# Side-chain requirements of a minibinder directed at a Weissella MmcQ/YjbR protein

The target was an MmcQ/YjbR family DNA-binding protein from Weissella. Its binding site consisted mostly of loops, with some strand residues, and combined aromatic and aliphatic side chains with several lysines. All structures and binding effects described here were predicted by computation, and none was measured.

Target sequence: MNEKQLIKLIEVETDAYLSYPFNKPGVNSTIKWSVLKHQKNDKILAMVYVKDEELLMNVKLLPEHSESLRMLKGVEPGYHMNKKYWSTIAINNTELTLTELKNIIKESYELTR

Starting sequence of the 63-residue minibinder: MERYSREQIERLAREAQRRFYEAAAAGSPLAEKLQQVWLLLVMAIDNQEYDEYEYVMRALRGQ

Here is the predicted structure of the unmutated complex.
């Protein structure tokens, strides 16, 4: 799955809109953060980015679920986020199925609304 | 202890943003930490996730 496909998946599952609040035009040495926000209140529900050539997604989960999910390959504590709630998923280096990814995205939507 | 208004947090976020771009342009090892600080302050503002706030303030004071 590439970056555009992942963003589209999140938009379809949550009706989120795409934004770039952390990017400055002309600064090439920084991570390009694709931030998915709720249309209703502009809250952040997911972040999509590439770091070290790996496609990553940050999502909010219940602490219990976040803790158990980190036992899986390609799931780490949330990069630059509150690690109690947020996890970082390496989309192309995890055993999570598409159905599991959709459920995780919807959980993040519900927890951030 | 200290309580920070939304306006004070917004000011700190703009400061962290500015310092992040300066550090990134200079190739400074501080850029990653400043980006973390900036993102956490934005989460406090935009998502009302204030649990990070104490952690961020300790990191800023400890540097």
């Amino acid at each position: 799955m590439n970056e555009k496909q992942l963003i589209k998946l999140i938009e379809v599952e949550t009706d989120a809109y795409l934004s770039y609040p952390f990017n400055k035009p002309g600064v090439n040495s920084t991570i390009k953060w694709s931030v998915l926000k709720h249309q209703k209140n502009d809250k952040i529900l997911a972040m999509v980015y590439v770091k070290d050539e790996e496609l990553l997604m940050n999502v909010k989960l219940l602490p219990e679920h976040s803790e158990s999910l980190r036992m899986l390959k390609g799931v780490e504590p949330g990069y630059h986020m509150n690690k109690k709630y947020w996890s970082t998923i390496a989309i192309n280096n995890t055993e999570l199925t598409l159905t599991e990814l959709k459920n995780i995205i919807k959980e993040s939507y519900e927890l951030t609304r | 202890m200290e309580r920070y208004s939304r306006e004070q947090i917004e000011r700190l976020a703009r400061e962290a943003q500015r310092r992040f771009y300066e550090a990134a342009a200079a190739g400074s090892p501080l850029a990653e930490k400043l980006q973390q600080v900036w993102l956490l302050l934005v989460m406090a503002i935009d998502n009302q996730e204030y649990d990070e706030y104490e952690y961020v303030m300790r990191a800023l004071r400890g540097q």

In the starting model, the binder's second helix lay across target Phe22, Trp33, Ile44, His80 and Met81. The end of this helix and the following loop met target Lys37, Lys43, Lys60, Asn82 and Trp86, while the first helix reached target Lys24 and Thr30. Each round introduced mutations into the best binder so far, termed the baseline, and was judged against it.

(1) Mutating aspartate 46 to tryptophan and glutamate 49 to methionine decreased predicted affinity, and the baseline was kept. Binder Asp46 had formed a salt bridge with target Lys37, and binder Glu49 had formed another with target Lys60 while hydrogen-bonding to target Trp86. The tryptophan rested against target Pro21, Lys37 and Ile44, and the methionine against Lys60, but this packing apparently could not replace the charge pairs.

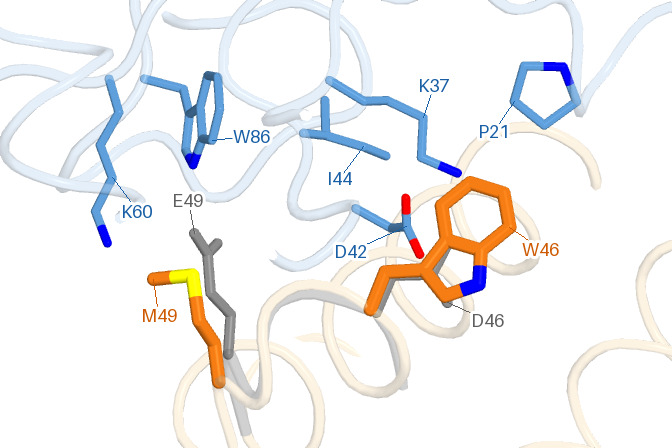
Aspartate 46 to tryptophan and glutamate 49 to methionine, with old side chains in gray, new ones in orange, and target residues, including Lys37, Lys60 and Trp86, in blue. Each close-up shows one of several predicted models, with close polar atoms joined by dashes; the description keeps to bonds found in a majority of the models.

(2) Glutamate 49 to lysine was strongly disfavored by the calculation and was discarded. The binder could no longer be placed reliably on the target. Reversing the charge of this loop residue probably turned its attraction to target Lys60 into repulsion.

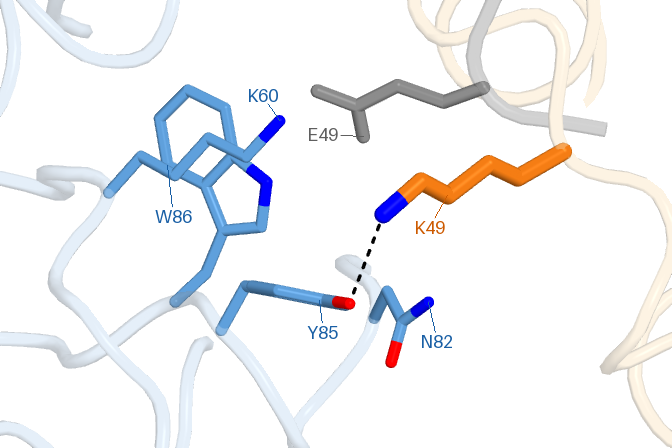
Glutamate 49 to lysine, with target Lys60, Asn82, Tyr85 and Trp86.

(3) Glutamate 49 to leucine was predicted to impair binding severely and was also dropped. Again, no dependable binding mode emerged. Because leucine is neutral, repulsion alone could not explain the sensitivity of this position, and loss of the carboxylate's bonds to target Lys60 and Trp86 was the likelier common cause.

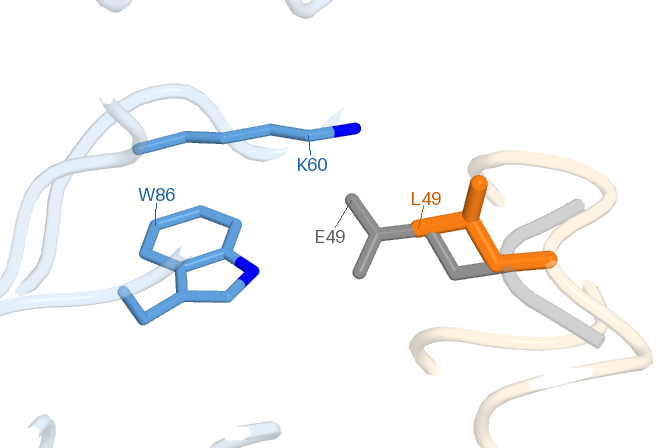
Glutamate 49 to leucine, beside target Lys60 and Trp86.

(4) With glutamine 35 to leucine and glutamine 48 to glutamate, the modelled interface deteriorated, and neither mutation was retained. On the second helix, binder Leu35 still lay against target Trp33 and His80 but lacked glutamine's hydrogen bond to the histidine. In the loop, binder Glu48 only grazed target Lys43, so a hydrogen bond was lost without a salt bridge taking its place. Smaller gains and losses occurred elsewhere, and the two mutations' effects could not be separated.

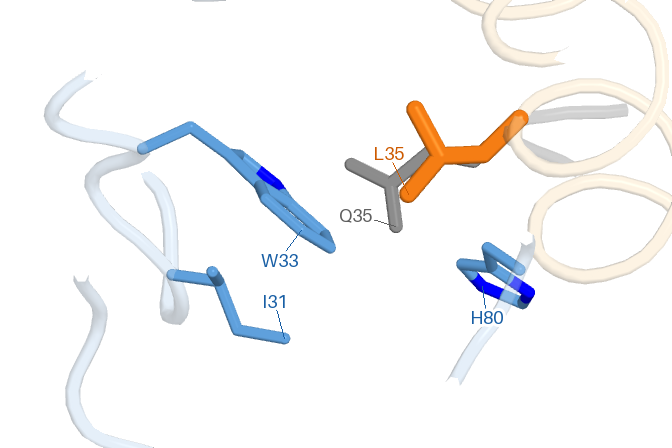
Glutamine 35 to leucine, with target Ile31, Trp33 and His80.

(5) The variant combining phenylalanine 20 to tyrosine with glutamate 49 to leucine was expected to be a much weaker binder and was set aside. Binder Phe20, on the first helix, had touched target Thr30, but the new complex was too uncertain to interpret. The leucine had sufficed for such a result in round 3, and the tyrosine did not rescue it.

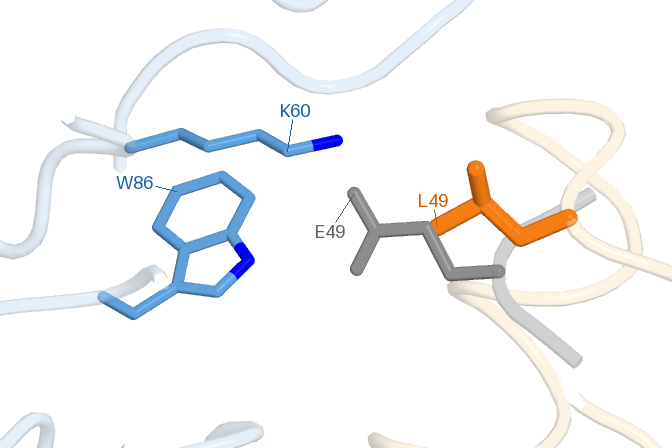
Glutamate 49 to leucine, shown with target Lys60 and Trp86.

(6) Glutamine 36 to glutamate together with asparagine 47 to aspartate was disfavored by the calculation, leaving the baseline unchanged. Binder Glu36 gained hydrogen bonds to target Tyr79 and His80. At the end of the second helix, binder Asp47 engaged target Lys60 and Trp86, whereas the asparagine had bonded to the backbone of target Ile44. The binder shifted and lost hydrogen bonds from its Tyr21 and Glu32, suggesting that the new contacts came at the expense of the overall fit.

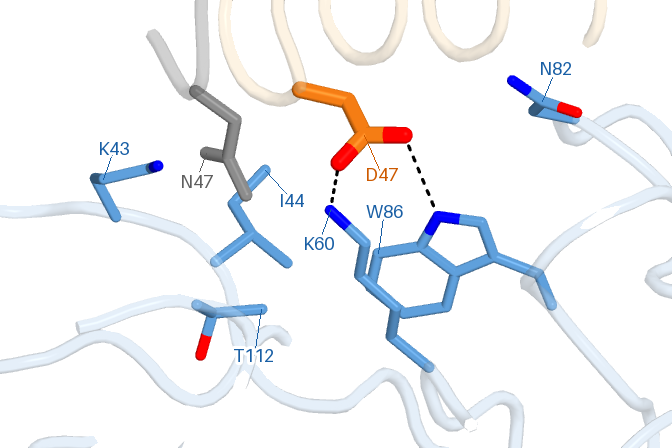
Asparagine 47 to aspartate, with target Lys43, Ile44, Lys60 and Trp86.

(7) Tyrosine 21 to glutamine and glutamate 32 to tyrosine decreased predicted affinity and were not kept. Binder Tyr21 had lain along target Lys24 and bonded to the backbone of target Phe22 and Lys24, whereas the glutamine merely brushed target Pro25 and Val27. Binder Tyr32 contacted target Tyr79 and His80 without the glutamate's hydrogen bond to Tyr79. Either mutation could have been responsible.

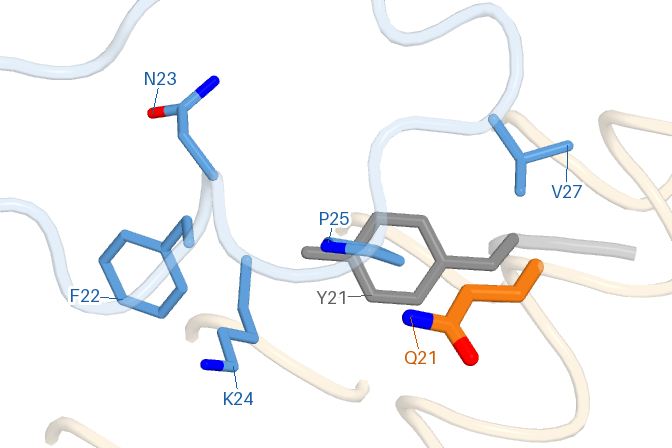
Tyrosine 21 to glutamine, near target Phe22, Lys24, Pro25 and Val27.

(8) After mutation of phenylalanine 20 to glutamine and glutamate 52 to asparagine, the modelled interface deteriorated sharply, and the baseline stood. The original residues had, respectively, touched target Thr30 and hydrogen-bonded to target Asn82. Weakening two separate attachments may have been too costly, although the variant gave no trustworthy structure in which to check this.

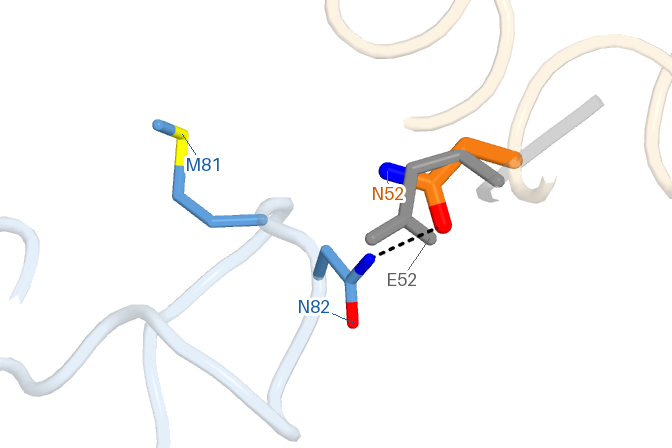
Glutamate 52 to asparagine, with target Met81 and Asn82.

(9) Valine 42 to glutamine with asparagine 47 to aspartate was predicted to impair binding greatly and was rejected. The binder's position became uncertain. Its Val42 had offered a nonpolar surface to target Phe22, for which a polar amide was probably a poor substitute. The aspartate, also present in round 6, could not donate a side-chain hydrogen bond and may have contributed.

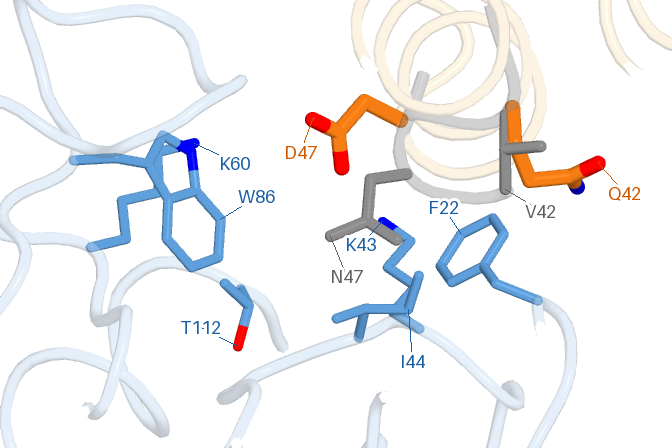
Valine 42 to glutamine and asparagine 47 to aspartate, superimposed on the baseline's pose, with target Phe22, Lys43, Ile44 and Lys60.

(10) Valine 42 to alanine and glutamate 52 to lysine caused a large decrease in predicted affinity, so both were dropped. No well-defined complex was obtained. Alanine would cover less of target Phe22, and the lysine would replace the partner of target Asn82 with a positive charge near a lysine-rich surface, but neither effect was isolated.

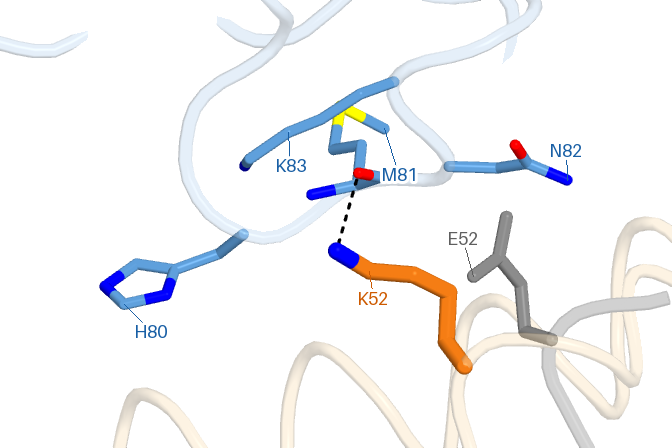
Glutamate 52 to lysine, with target His80, Met81, Asn82 and Lys83.

(11) Leucine 39 to isoleucine improved the modelled interface and gave a new baseline. Both isomers, in the middle of the second helix, contacted target Phe22, Trp33 and His80, so the contacts alone did not explain the gain. Branching closer to the backbone may have suited the shape of this aromatic patch.

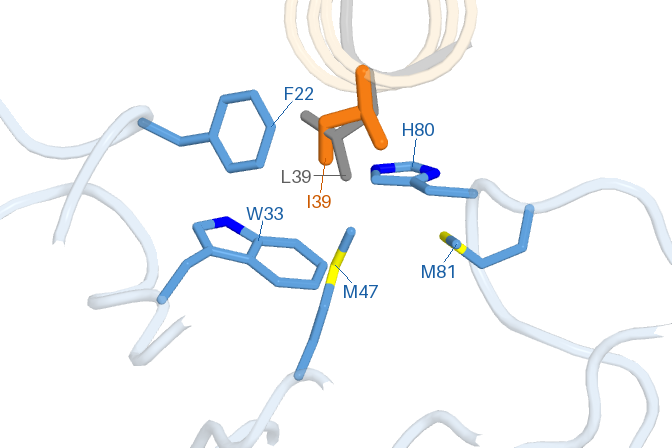
Leucine 39 to isoleucine, among target Phe22, Trp33, Met47, His80 and Met81.

(12) Tyrosine 4 to leucine left predicted affinity essentially unchanged and was not adopted. Neither residue, in the binder's N-terminal loop, made lasting contact with the target. The hydrogen bond from binder Gln48 to target Lys43 disappeared in this model, which suggested that it contributed little.

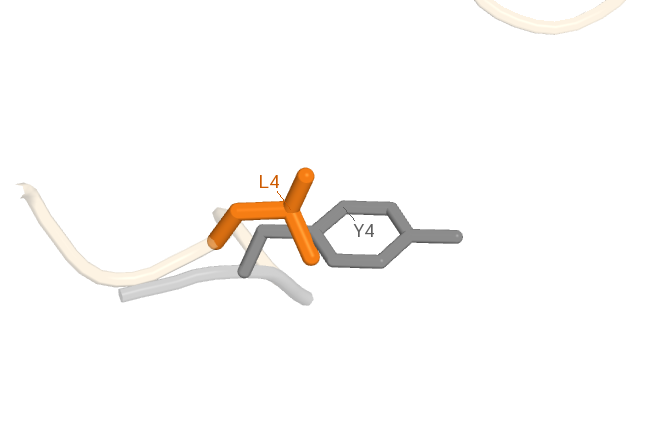
Tyrosine 4 to leucine, with no target residue near enough to be drawn.

(13) Glutamine 35 to tyrosine and glutamine 36 to leucine were heavily disfavored by the calculation, and the baseline was retained. Both glutamines had contacted target His80, with binder Gln35 supplying a hydrogen bond. The variant could not be positioned with confidence, possibly because a bulky ring and a nonpolar chain fitted poorly around the histidine.

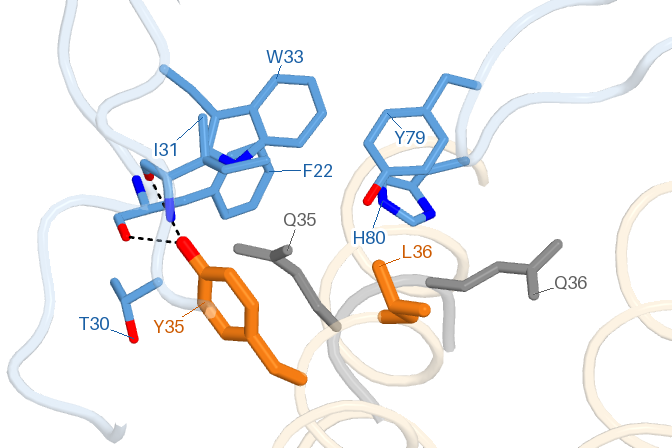
Glutamine 35 to tyrosine and glutamine 36 to leucine, with target Phe22, Trp33, Tyr79 and His80.

(14) With glutamine 8 to glutamate and tyrosine 21 to phenylalanine, predicted affinity increased, and both first-helix mutations entered the baseline. Binder Phe21 stayed against target Lys24 but gave up the hydrogen bond to its backbone, implying that the hydroxyl was dispensable. Binder residue 8 had no persistent target contact in either form. The contacts did not reveal which mutation produced the gain.

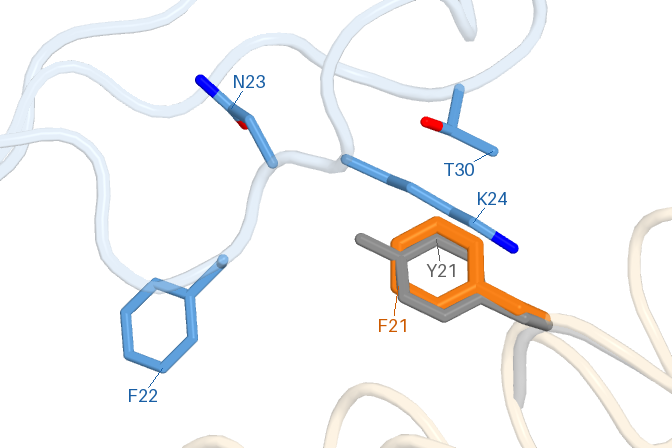
Tyrosine 21 to phenylalanine, with target Phe22, Asn23, Lys24 and Thr30.

(15) Valine 42 to isoleucine was neither favored nor disfavored by the calculation, so valine remained. Both side chains rested on target Phe22, and the additional carbon appeared to be tolerated without benefit.

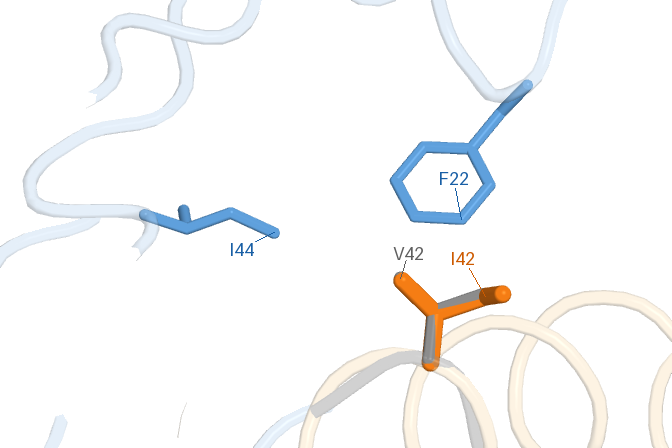
Valine 42 to isoleucine, beside target Phe22 and Ile44.

(16) Glutamine 36 to serine and valine 37 to alanine were predicted to improve binding, and this variant became the baseline. Binder Ser36 kept the contact with target His80 and added a hydrogen bond to it, although binder Glu32 ceased to touch that histidine. The new bond was a plausible source of the gain. Binder residue 37 made no sustained target contact, but alanine's greater helix propensity may also have helped.

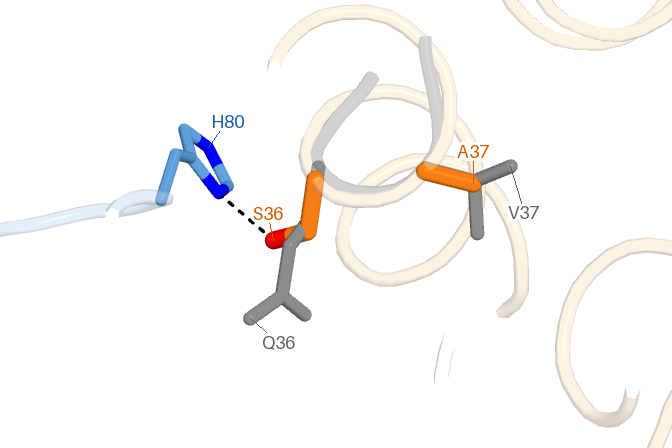
Glutamine 36 to serine and valine 37 to alanine, with target His80.

(17) Glutamine 48 to valine gave a variant expected to be a far weaker binder, which was discarded. Binder Gln48 had only marginal contact with target Lys43 in the baseline, so the contacts did not explain why no reliable complex was found. A β-branched residue may have been ill suited to the backbone turn following the second helix.

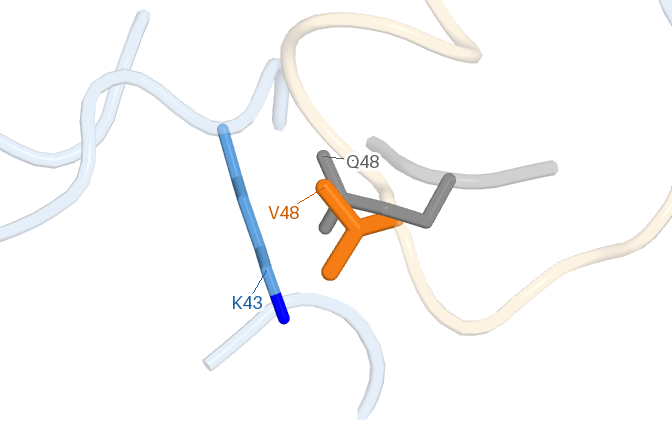
Glutamine 48 to valine, near target Lys43.

(18) Mutating phenylalanine 21 to glycine and glutamate 49 to arginine decreased predicted affinity steeply, and neither change was kept. The binding mode was unresolved. Glycine removed the ring that had met target Lys24 and may have destabilized the first helix, while arginine repeated the charge reversal of round 2 at the position facing target Lys60.

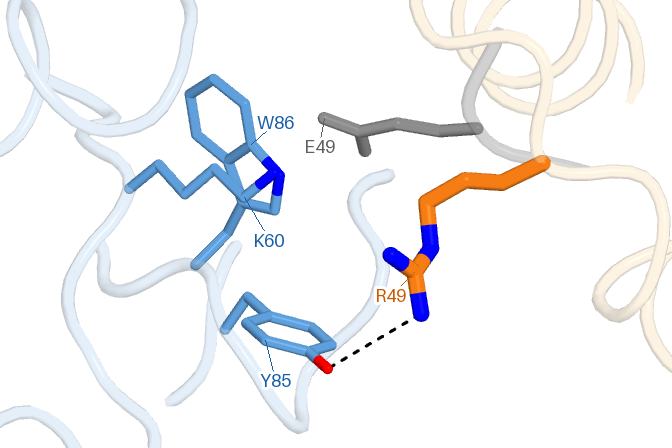
Glutamate 49 to arginine, with target Lys60, Tyr85 and Trp86.

(19) With asparagine 47 to glutamine, the modelled interface deteriorated, and asparagine was retained. The longer amide still bonded to the backbone of target Ile44, but it exchanged packing against target Lys43 and Ile44 for contacts with Lys60 and Trp86. Binder Asp46 lost its salt bridge to target Lys37, and binder Asp51 its hydrogen bond to target Asn82. These losses apparently outweighed packing gained elsewhere.

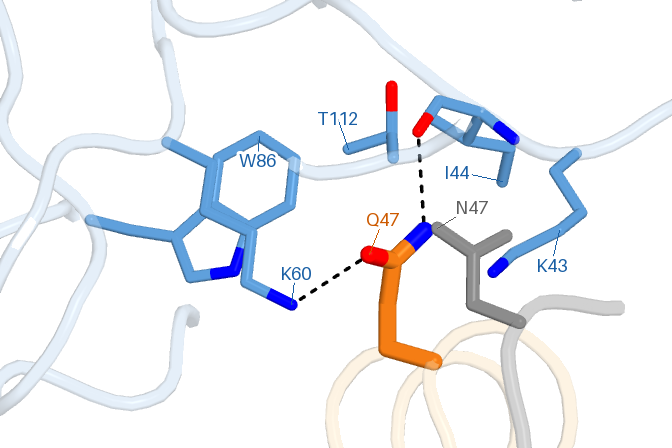
Asparagine 47 to glutamine, with target Lys43, Ile44, Lys60 and Trp86.

The best design overall was the baseline from round 16, which combined glutamine 8 to glutamate, tyrosine 21 to phenylalanine, glutamine 36 to serine, valine 37 to alanine and leucine 39 to isoleucine. Its interface was modelled with confidence, and it was expected to be a much stronger binder than the starting design.

Final sequence: MERYSREEIERLAREAQRRFFEAAAAGSPLAEKLQSAWILLVMAIDNQEYDEYEYVMRALRGQ

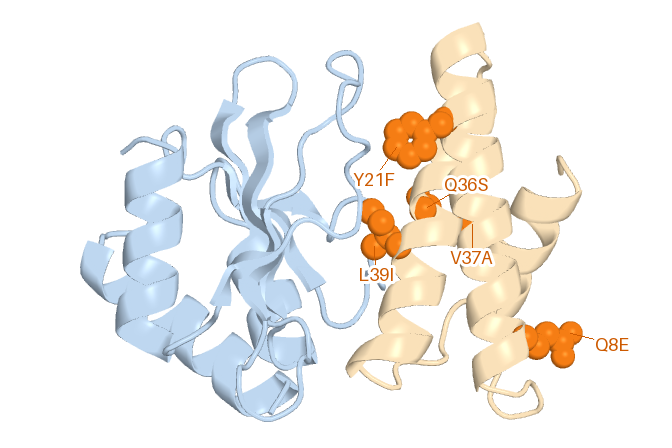
The whole final complex, with the target in pale blue, the binder in pale orange and side chains differing from the start as orange spheres.

Against this target, the predictions favored a hydrophobic helical face bordered by well-placed polar groups. Binder Trp38, Ile39 and Val42 covered target Phe22, while binder Leu40 and Met43 met target Met81. Isoleucine was preferred to leucine at binder position 39, and valine or isoleucine served at 42. Around target Tyr79 and His80, the favored design offered hydrogen bonds from its Glu32, Gln35 and Ser36, and it kept aromatic rings at positions 20 and 21 against target Thr30 and Lys24. Evidence for these last five positions came only from paired mutations.

The clearest predicted requirement was glutamate at binder position 49, paired with target Lys60 and Trp86. Nearby, the calculations favored retaining binder Asp46 opposite target Lys37 and the short amide of binder Asn47 at the backbone of target Ile44, with an acidic loop residue, finally Asp51, bonding to target Asn82. They argued against nonpolar or positive residues at binder position 49, valine at 48, and glutamine or probably aspartate at 47. More generally, added packing was disfavored when it came at the cost of a salt bridge to the target's lysines.